# Reading a nanobody interface on a RelE-family toxin

The binder covers a patch of a RelE-family toxin from Parasutterella, made up of a helix, the edge of a neighboring strand and the start of the chain. Exposed hydrophobic side chains sit here among acidic and basic ones.

Target sequence: MPRYEIYFFSEDVRLGIEAMPLKIRARLKYLLDKMEVFGSDLGEPHTKTLTGYPGLFEVRAKAAGGNGRVFYCTKVGREIWLLHSIIKKTQKTPKGDLEIAYNRLKELKSGN

Starting nanobody: QVQLVESGGGLVQAGGSLRLSCAASGYTSDISKYGWFRQAPGKEREGVAAMYLESGTLLYADSVKGRFTISRDKGKNTVYLQMDSLKPEDTATYYCAAKDKGGPRSGFTHWGQGTQVTVSS

Here is the predicted structure of the unmutated complex.
């Protein structure tokens, strides 16, 4: 029956995550593991929707070394697609990063 | 090559306890994680608890935290779910699941047949 699987939009998404500081990667791994078991919506403060970007979510990995963010969407309800990652230096997510993630979301949803 | 067999289900009154077992056989040395999932009639299968062997991470659904405990006997290749303070809403078929290290898929790929747990009020 349905199980949650995690996919990378592209190799650059995987490499960006692997380039994160070790403690942030460990925290992110923990949160992604939770998504595999419990589903893509872990709730605040771990995951949240993004105003103005329907269907786009972020998972927030806060640890020593900073604030990691991974933007993701769901496809067919159980596929979790990681779209873009950043290390957040300010409270606001840069608009450019949101646009990158959202364009990738639109590409996935249109090009099945 | 990995086979999972659950046991220990049954009928119990609310407030009672049960211990589920999941015996793993076959090529078990490559197993990277175990999970317990459950499915009530007419509902989707949901995660209950998981054990990630490399990291040592243990995960629990909010609805079972403090009442259920996942554990493992490495020598017997057996994973357990201790279920205490059982409630009628815990009634479901419980499935053991596992993933070996191979292949590109990330989710749980090996599943047992399930064992029924019924909690009467």
């Amino acid at each position: 029956m349905p199980r949650y699987e995690i996919y990378f939009f592209s190799e650059d998404v995987r490499l960006g995550i692997e380039a994160m500081p070790l403690k942030i990667r460990a925290r992110l791994k923990y949160l992604l593991d939770k998504m595999e078991v419990f589903g893509s919506d872990l709730g605040e403060p771990h995951t949240k929707t993004l105003t103005g970007y329907p269907g786009l979510f972020e998972v927030r990995a806060k640890a020593a070394g900073g604030n990691g963010r991974v933007f993701y969407c769901t496809k067919v309800g159980r596929e979790i697609w990681l779209l873009h990652s950043i290390i957040k230096k300010t409270q606001k997510t840069p608009k450019g990063d949101l646009e990158i993630a959202y364009n990738r979301l639109k590409e996935l949803k249109s090009g099945n | 090559q990995v086979q999972l067999v659950e046991s220990g289900g049954g009928l119990v009154q609310a407030g009672g306890s049960l211990r589920l077992s999941c015996a793993a056989s076959g090529y078990t040395s490559d197993i990277s994680k175990y999970g317990w999932f459950r499915q009530a009639p007419g509902k989707e299968r949901e995660g209950v608890a998981a054990m990630y062997l490399e990291s040592g991470t243990l995960l629990y659904a909010d609805s079972v935290k403090g009442r259920f405990t996942i554990s493992r006997d490495k020598g017997k290749n057996t994973v357990y779910l201790q279920m205490d303070s059982l409630k009628p809403e815990d009634t479901a078929t419980y499935y053991c699941a596992a993933k070996d290290k191979g292949g590109p898929r990330s989710g749980f790929t090996h599943w047992g047949q399930g064992t029924q747990v019924t909690v009467s009020s």

Numbering runs sequentially along each chain, with no antibody scheme, and substitutions always refer to the binder. Every structure and binding effect here is inferred by computation, and none has been observed experimentally.

At the start, the binder's CDR2 lies against the target's helix, with L59 resting on target Y30, D33, K34 and F38. CDR3 reaches the strand around target I6, while the framework meets target M1, V37, F38 and R78. Each variant is built on the running best and compared with it.

1. With K99Q, K101R and R105Y, the predicted interaction with the target benefits. In CDR3, R105 has a salt bridge to target E5 but also sits near the like-charged target R3. Y105 instead lies against target I6, F8 and L32 and makes a backbone-to-backbone hydrogen bond with I6, while binder S106 trades its bond to I6 for one to R3. Positions 99 and 101 make no steady contact before or after. An aromatic ring on hydrophobic surface is a plausible cause, though it is not tested alone. All three substitutions carry forward.

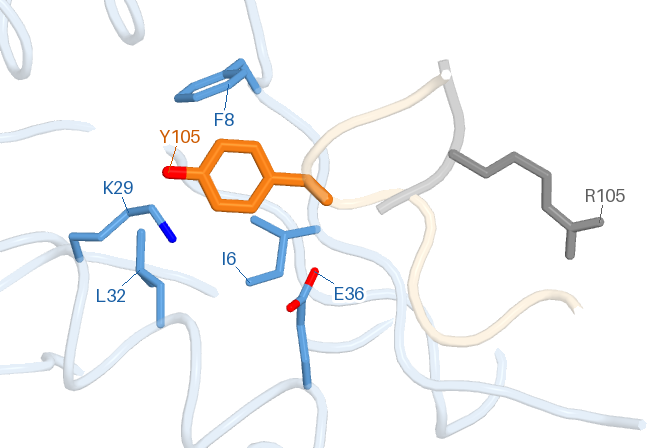
R105Y near target I6, F8 and L32, with the old side chain gray, the new one orange and target residues blue. The close-ups each come from a single predicted structure, whose polar contacts are dashed; the text follows the consensus of the predictions, so the two can differ.

2. Here's my read on Y52H, S106V and T109K: probably a large loss in computed affinity. No reliable complex emerges. In the running best, CDR2's Y52 hydrogen-bonds to target E36 and the backbone of D33, and a shorter histidine may not reach them. In CDR3, S106 and T109 both meet target R3, which could repel a lysine. The blame cannot be divided.

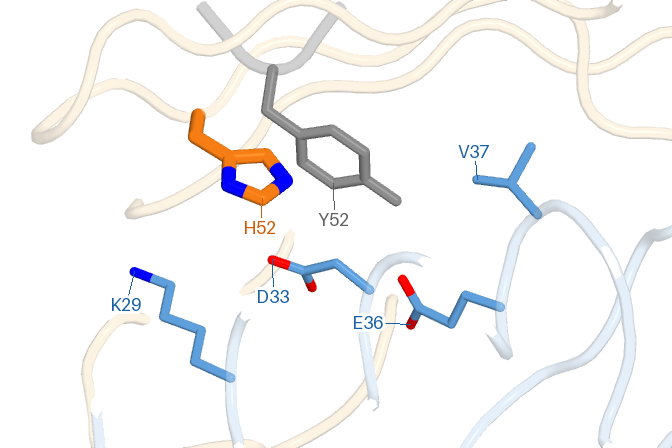
Y52H beside target D33, E36 and V37.

3. If L59F, Y105D and F108Y are introduced, binding is predicted to weaken sharply. The model cannot place this binder with confidence. All three sites make nonpolar contacts: L59 on the target's helix, Y105 by target I6, and CDR3's F108 on target V37. Aspartate seems especially ill-suited, putting a charge where a ring covers hydrophobic surface.

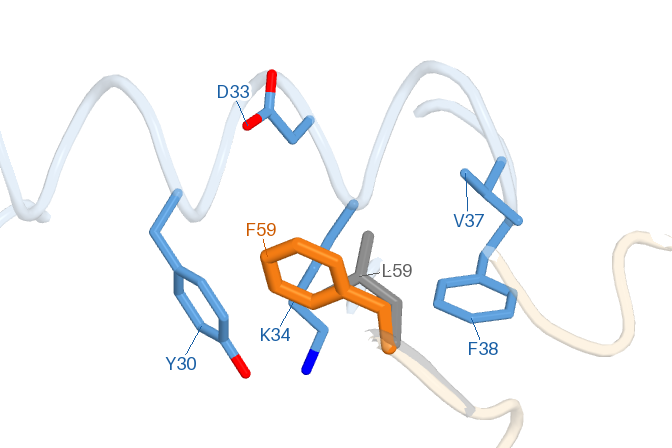
L59F among target Y30, D33, K34, V37 and F38.

4. In the presence of L59W, modelled binding appears greatly diminished. The binder shifts, and tryptophan ends up against target M1, P2 and V37, away from the leucine's seat on the helix. Binder F37 and A50 also lose their hold on target V37. The large ring probably does not fit where leucine does.

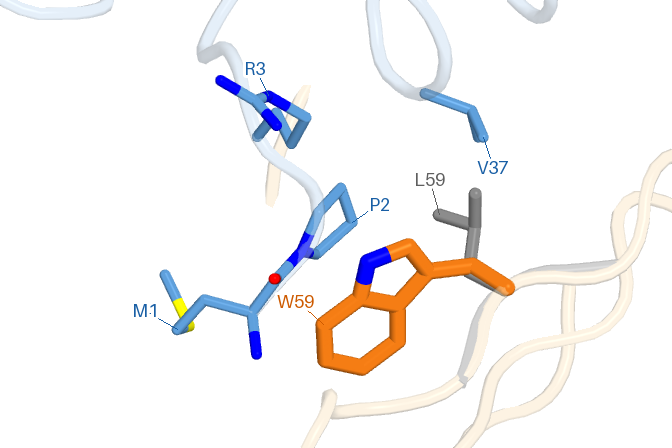
L59W with target M1, P2, R3 and V37.

5. For L59M, the predicted effect on binding is strongly unfavorable. Methionine is hydrophobic and close to leucine in size, yet it yields no dependable binding arrangement. This suggests that the site between target Y30, K34 and F38 depends on leucine's branched shape as well as its greasiness.

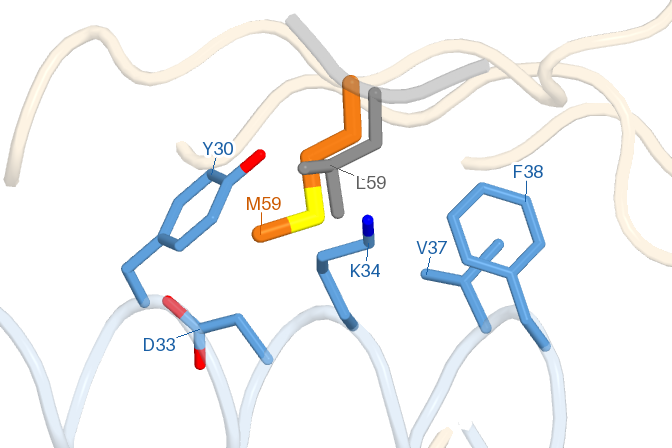
L59M next to target Y30, D33, K34, V37 and F38.

6. The Y52K, Y105I and S106L variant, set against the running best, is predicted to be a far weaker binder. Its position on the target is uncertain. Lysine might seem to suit target D33 and E36, but the variant also removes the ring that covers target I6, F8 and L32 and adds bulk next door. Any of these changes could be responsible.

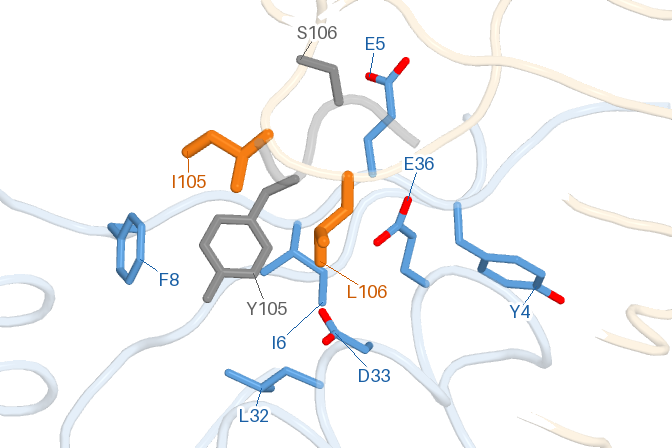
S106L and Y105I near target E5, I6, F8, L32 and E36.

7. With D100L and S106Q, the computed interaction suffers. CDR3 position 100 has no steady target contact as either residue. S106 bonds through its backbone to target R3, whereas Q106 only grazes target R3, E5 and E36. Losing that bond may account for the decline, so the running best stands.

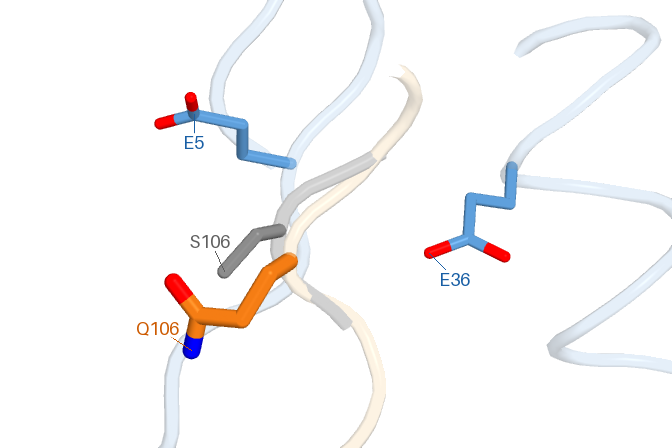
S106Q beside target E5 and E36.

8. My read on Y52P, T57V and Y105F is a probable steep drop in predicted affinity. No trustworthy structure results. Proline removes the tyrosine's bonds to the target's helix and constrains the CDR2 backbone. The other changes each remove a hydroxyl, at T57 against target Y30 and at Y105 near target I6. Proline is the natural suspect, but it is not isolated.

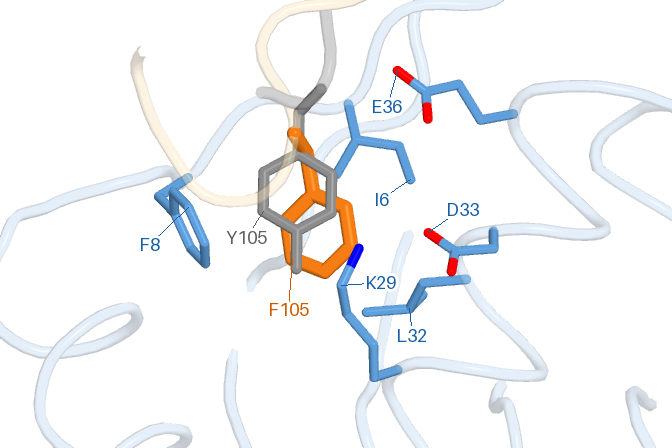
Y105F near target I6, F8, L32 and E36.

9. If A50E, L59P and F108Y go in, binding is expected to weaken severely. The docking becomes unreliable. CDR2's A50 and CDR3's F108 both rest on target V37, so this variant crowds a nonpolar side chain with a charge and a hydroxyl. It also replaces L59 with a residue that tends to disrupt strands.

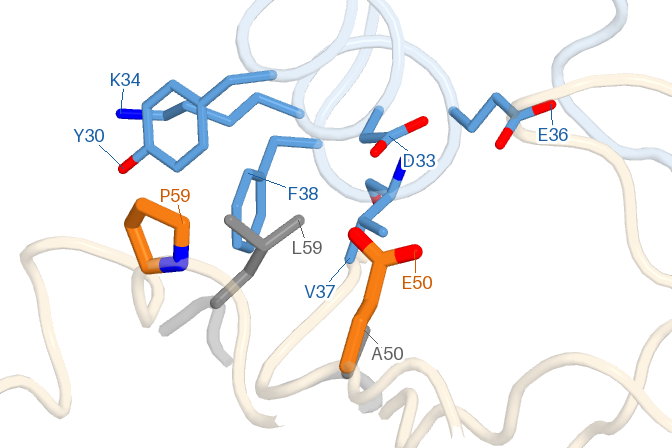
L59P and A50E facing target Y30, K34, V37 and F38.

10. With L59E and G107F present, predicted binding appears much diminished. The model finds no convincing fit. Glutamate could in principle pair with target K34, but it would also lie by target D33 and give up leucine's hydrophobic contact. CDR3's G107 brushes target R3, Y4 and E36, where there may be little room for a ring.

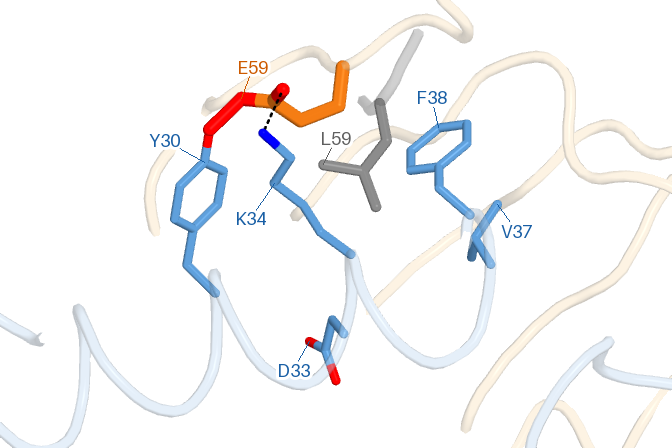
L59E among target Y30, D33, K34 and F38.

11. For S55T, the computed effect on binding is essentially null. Neither serine nor threonine at this CDR2 position touches the target steadily, so the extra methyl group has no evident job. The running best keeps serine.

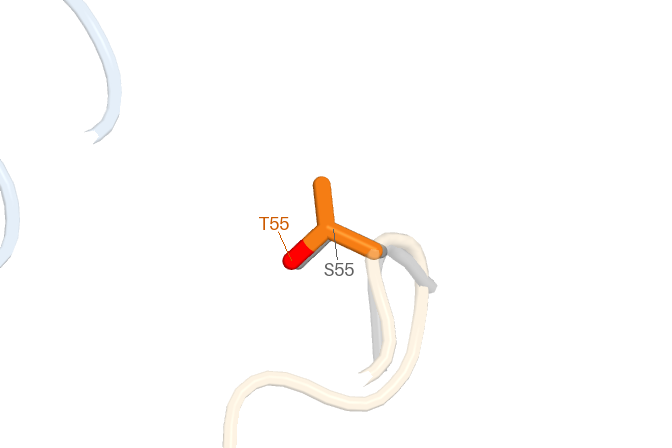
S55T, with no target residue close enough to draw.

12. Set against the running best, the Y52W, G107F and T109L variant is a much weaker binder in the prediction. It has no well-defined placement. All three side chains grow, at sites facing the target's helix or its R3, so crowding is a reasonable guess. G107F also appears in variant 10, again with other changes.

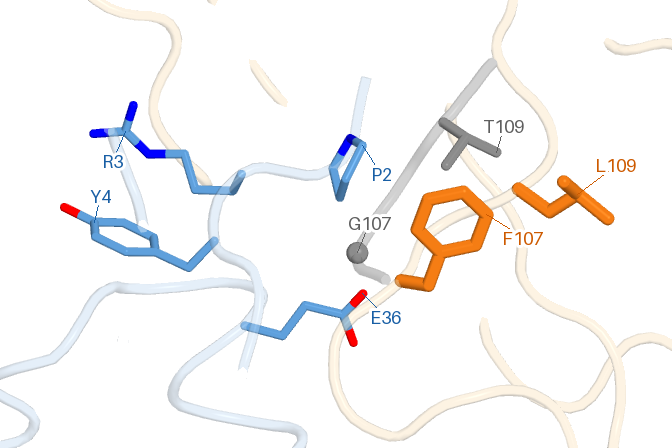
G107F and T109L near target P2, R3, Y4 and E36.

13. With Y52I, E54D and S106Q, the modelled interaction benefits. I52 keeps contact with target D33 but gives up the tyrosine's hydrogen bonds and its contact with V37. Meanwhile binder K33, in CDR1, gains a salt bridge to target D33, and binder Q99 bonds to target E36. The smaller residue may let these neighbors reach the acids. D54, like E54, has no steady contact, and Q106 retains the backbone bond to target R3, unlike in variant 7. The three carry forward together.

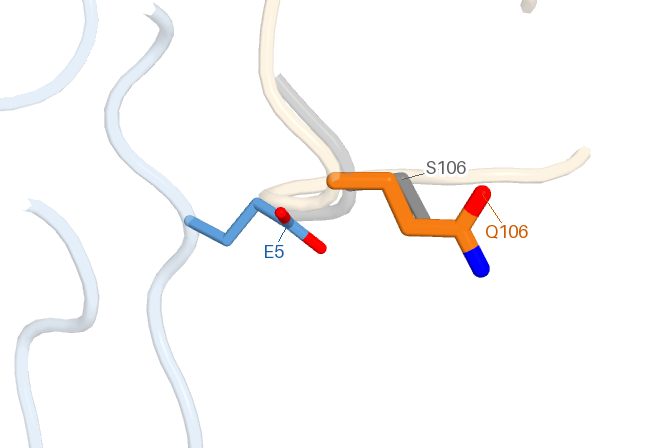
S106Q beside target E5.

14. Here's my read on L59G and Y105F: probably a major loss of predicted affinity. The complex is no longer modelled with confidence. Glycine removes the whole side chain that spans target Y30, D33, K34 and F38. Phenylalanine could in principle preserve Y105's ring contacts and backbone bonds, so the earlier results at position 59 make L59G the likelier cause.

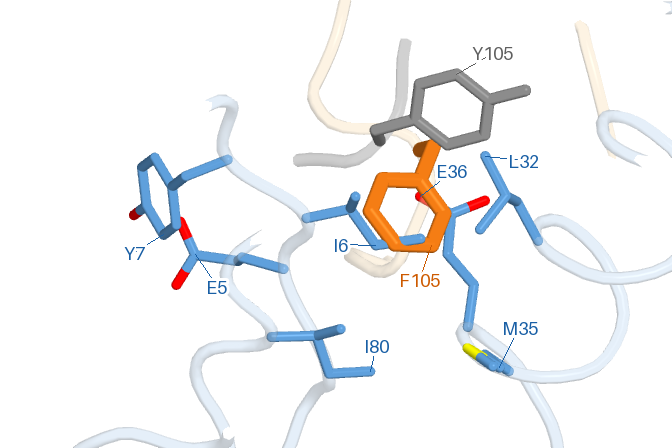
Y105F near target I6, L32 and E36.

15. If S55T and G102T are introduced, binding is predicted to improve. T55 now brushes target K29, and its CDR2 neighbor D54 forms a salt bridge with that lysine. Position 102 in CDR3 makes no steady contact either way. Since S55T alone is neutral in variant 11, the gain may depend on D54, on T102 or on both. The pair joins the running best.

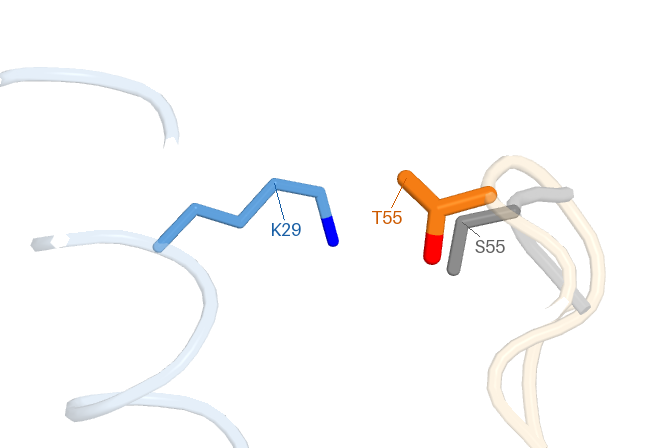
S55T beside target K29.

16. In the presence of Y105R, G107I and T109E, computed binding appears drastically diminished. No credible arrangement is found. Arginine gives up the ring against target I6 and L32, and isoleucine adds bulk where G107's backbone now bonds to target E36. Any attraction between E109 and target R3 is apparently not enough to compensate.

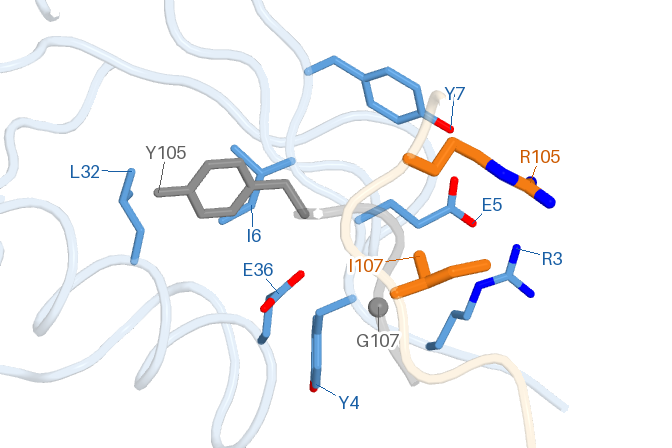
Y105R and G107I near target R3, I6, L32 and E36.

17. For D100L, the predicted effect on binding is favorable. Neither residue contacts the target steadily, though binder Y105 trades contact with target L32 for F8. The contacts do not really explain the gain, which may come from an adjustment of CDR3. D100L is kept, although it is also part of the unfavorable pair in variant 7, on a different background.

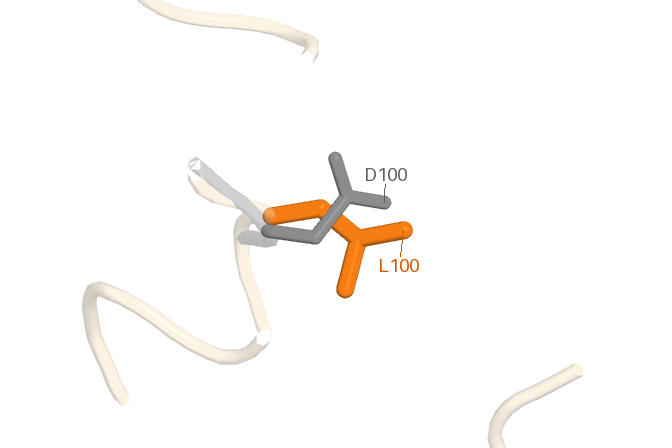
D100L, with no target residue near enough to show.

18. The L59M and G107H variant, compared with the running best, is predicted to bind far more weakly. Its placement is unresolved. Histidine might disturb the backbone bond from G107 to target E36, but L59M is damaging by itself in variant 5, so this says little about position 107.

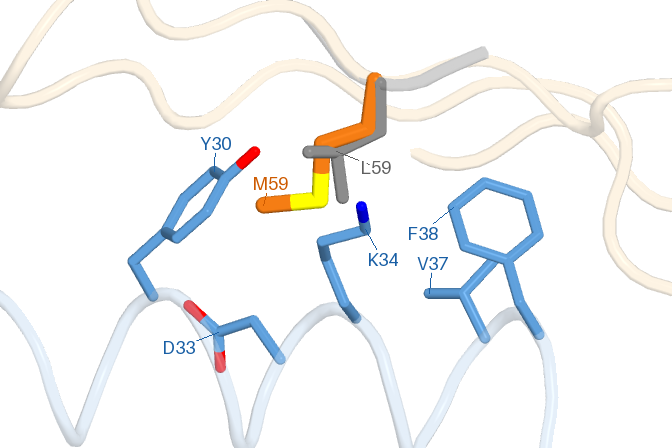
L59M against target Y30, D33, K34 and F38.

19. With A50L, T57V and G107Y, the predicted interaction suffers badly. The model settles on no reliable complex. Leucine adds bulk against target V37, valine removes a hydroxyl beside target Y30, and tyrosine puts a ring where the binder's backbone approaches target E36. Overfilling is plausible, though no single change is shown to cause it.

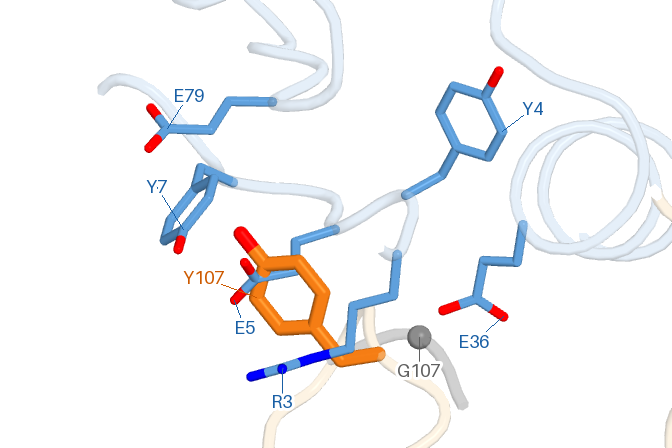
G107Y near target R3, Y4, E5 and E36.

The best design overall is variant 17, which carries Y52I, E54D, S55T, K99Q, D100L, K101R, G102T, R105Y and S106Q. It is predicted to bind far better than the starting nanobody, with a confidently modelled interface.

Final sequence: QVQLVESGGGLVQAGGSLRLSCAASGYTSDISKYGWFRQAPGKEREGVAAMILDTGTLLYADSVKGRFTISRDKGKNTVYLQMDSLKPEDTATYYCAAQLRTGPYQGFTHWGQGTQVTVSS

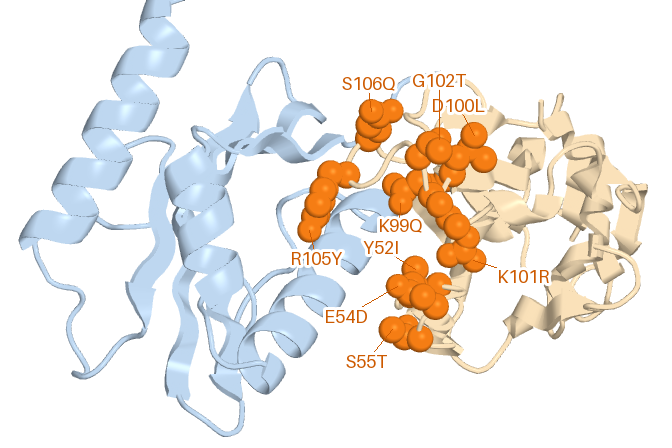
The final complex, with the target pale blue, the binder pale orange and side chains that differ from the start as orange spheres.

What does this target want? On its helix, the predictions favor leucine at binder position 59, seated against target Y30, D33, K34 and F38. This is the firmest lesson, since methionine and tryptophan each fare badly alone. Binder F37, A50 and F108 surround target V37, and the favored designs keep all three.

The helix's charges are met by polar partners: binder K33 with target D33 and E36, binder Q99 with target E36, and binder D54 with target K29. Isoleucine serves at position 52 in that setting. The framework adds a salt bridge from E44 to target R78 and covers target M1 with R45, Y95 and W111.

Along the target's strand and the stretch before it, the predictions favor tyrosine at 105 over target I6 and F8, with backbone bonds from binder 105, 106 and 107 to target I6, R3 and E36 respectively. They argue for avoiding any replacement of L59 and, more tentatively because these changes always come with others, a charge at 105, a larger residue at 50 or a bulky side chain in place of G107.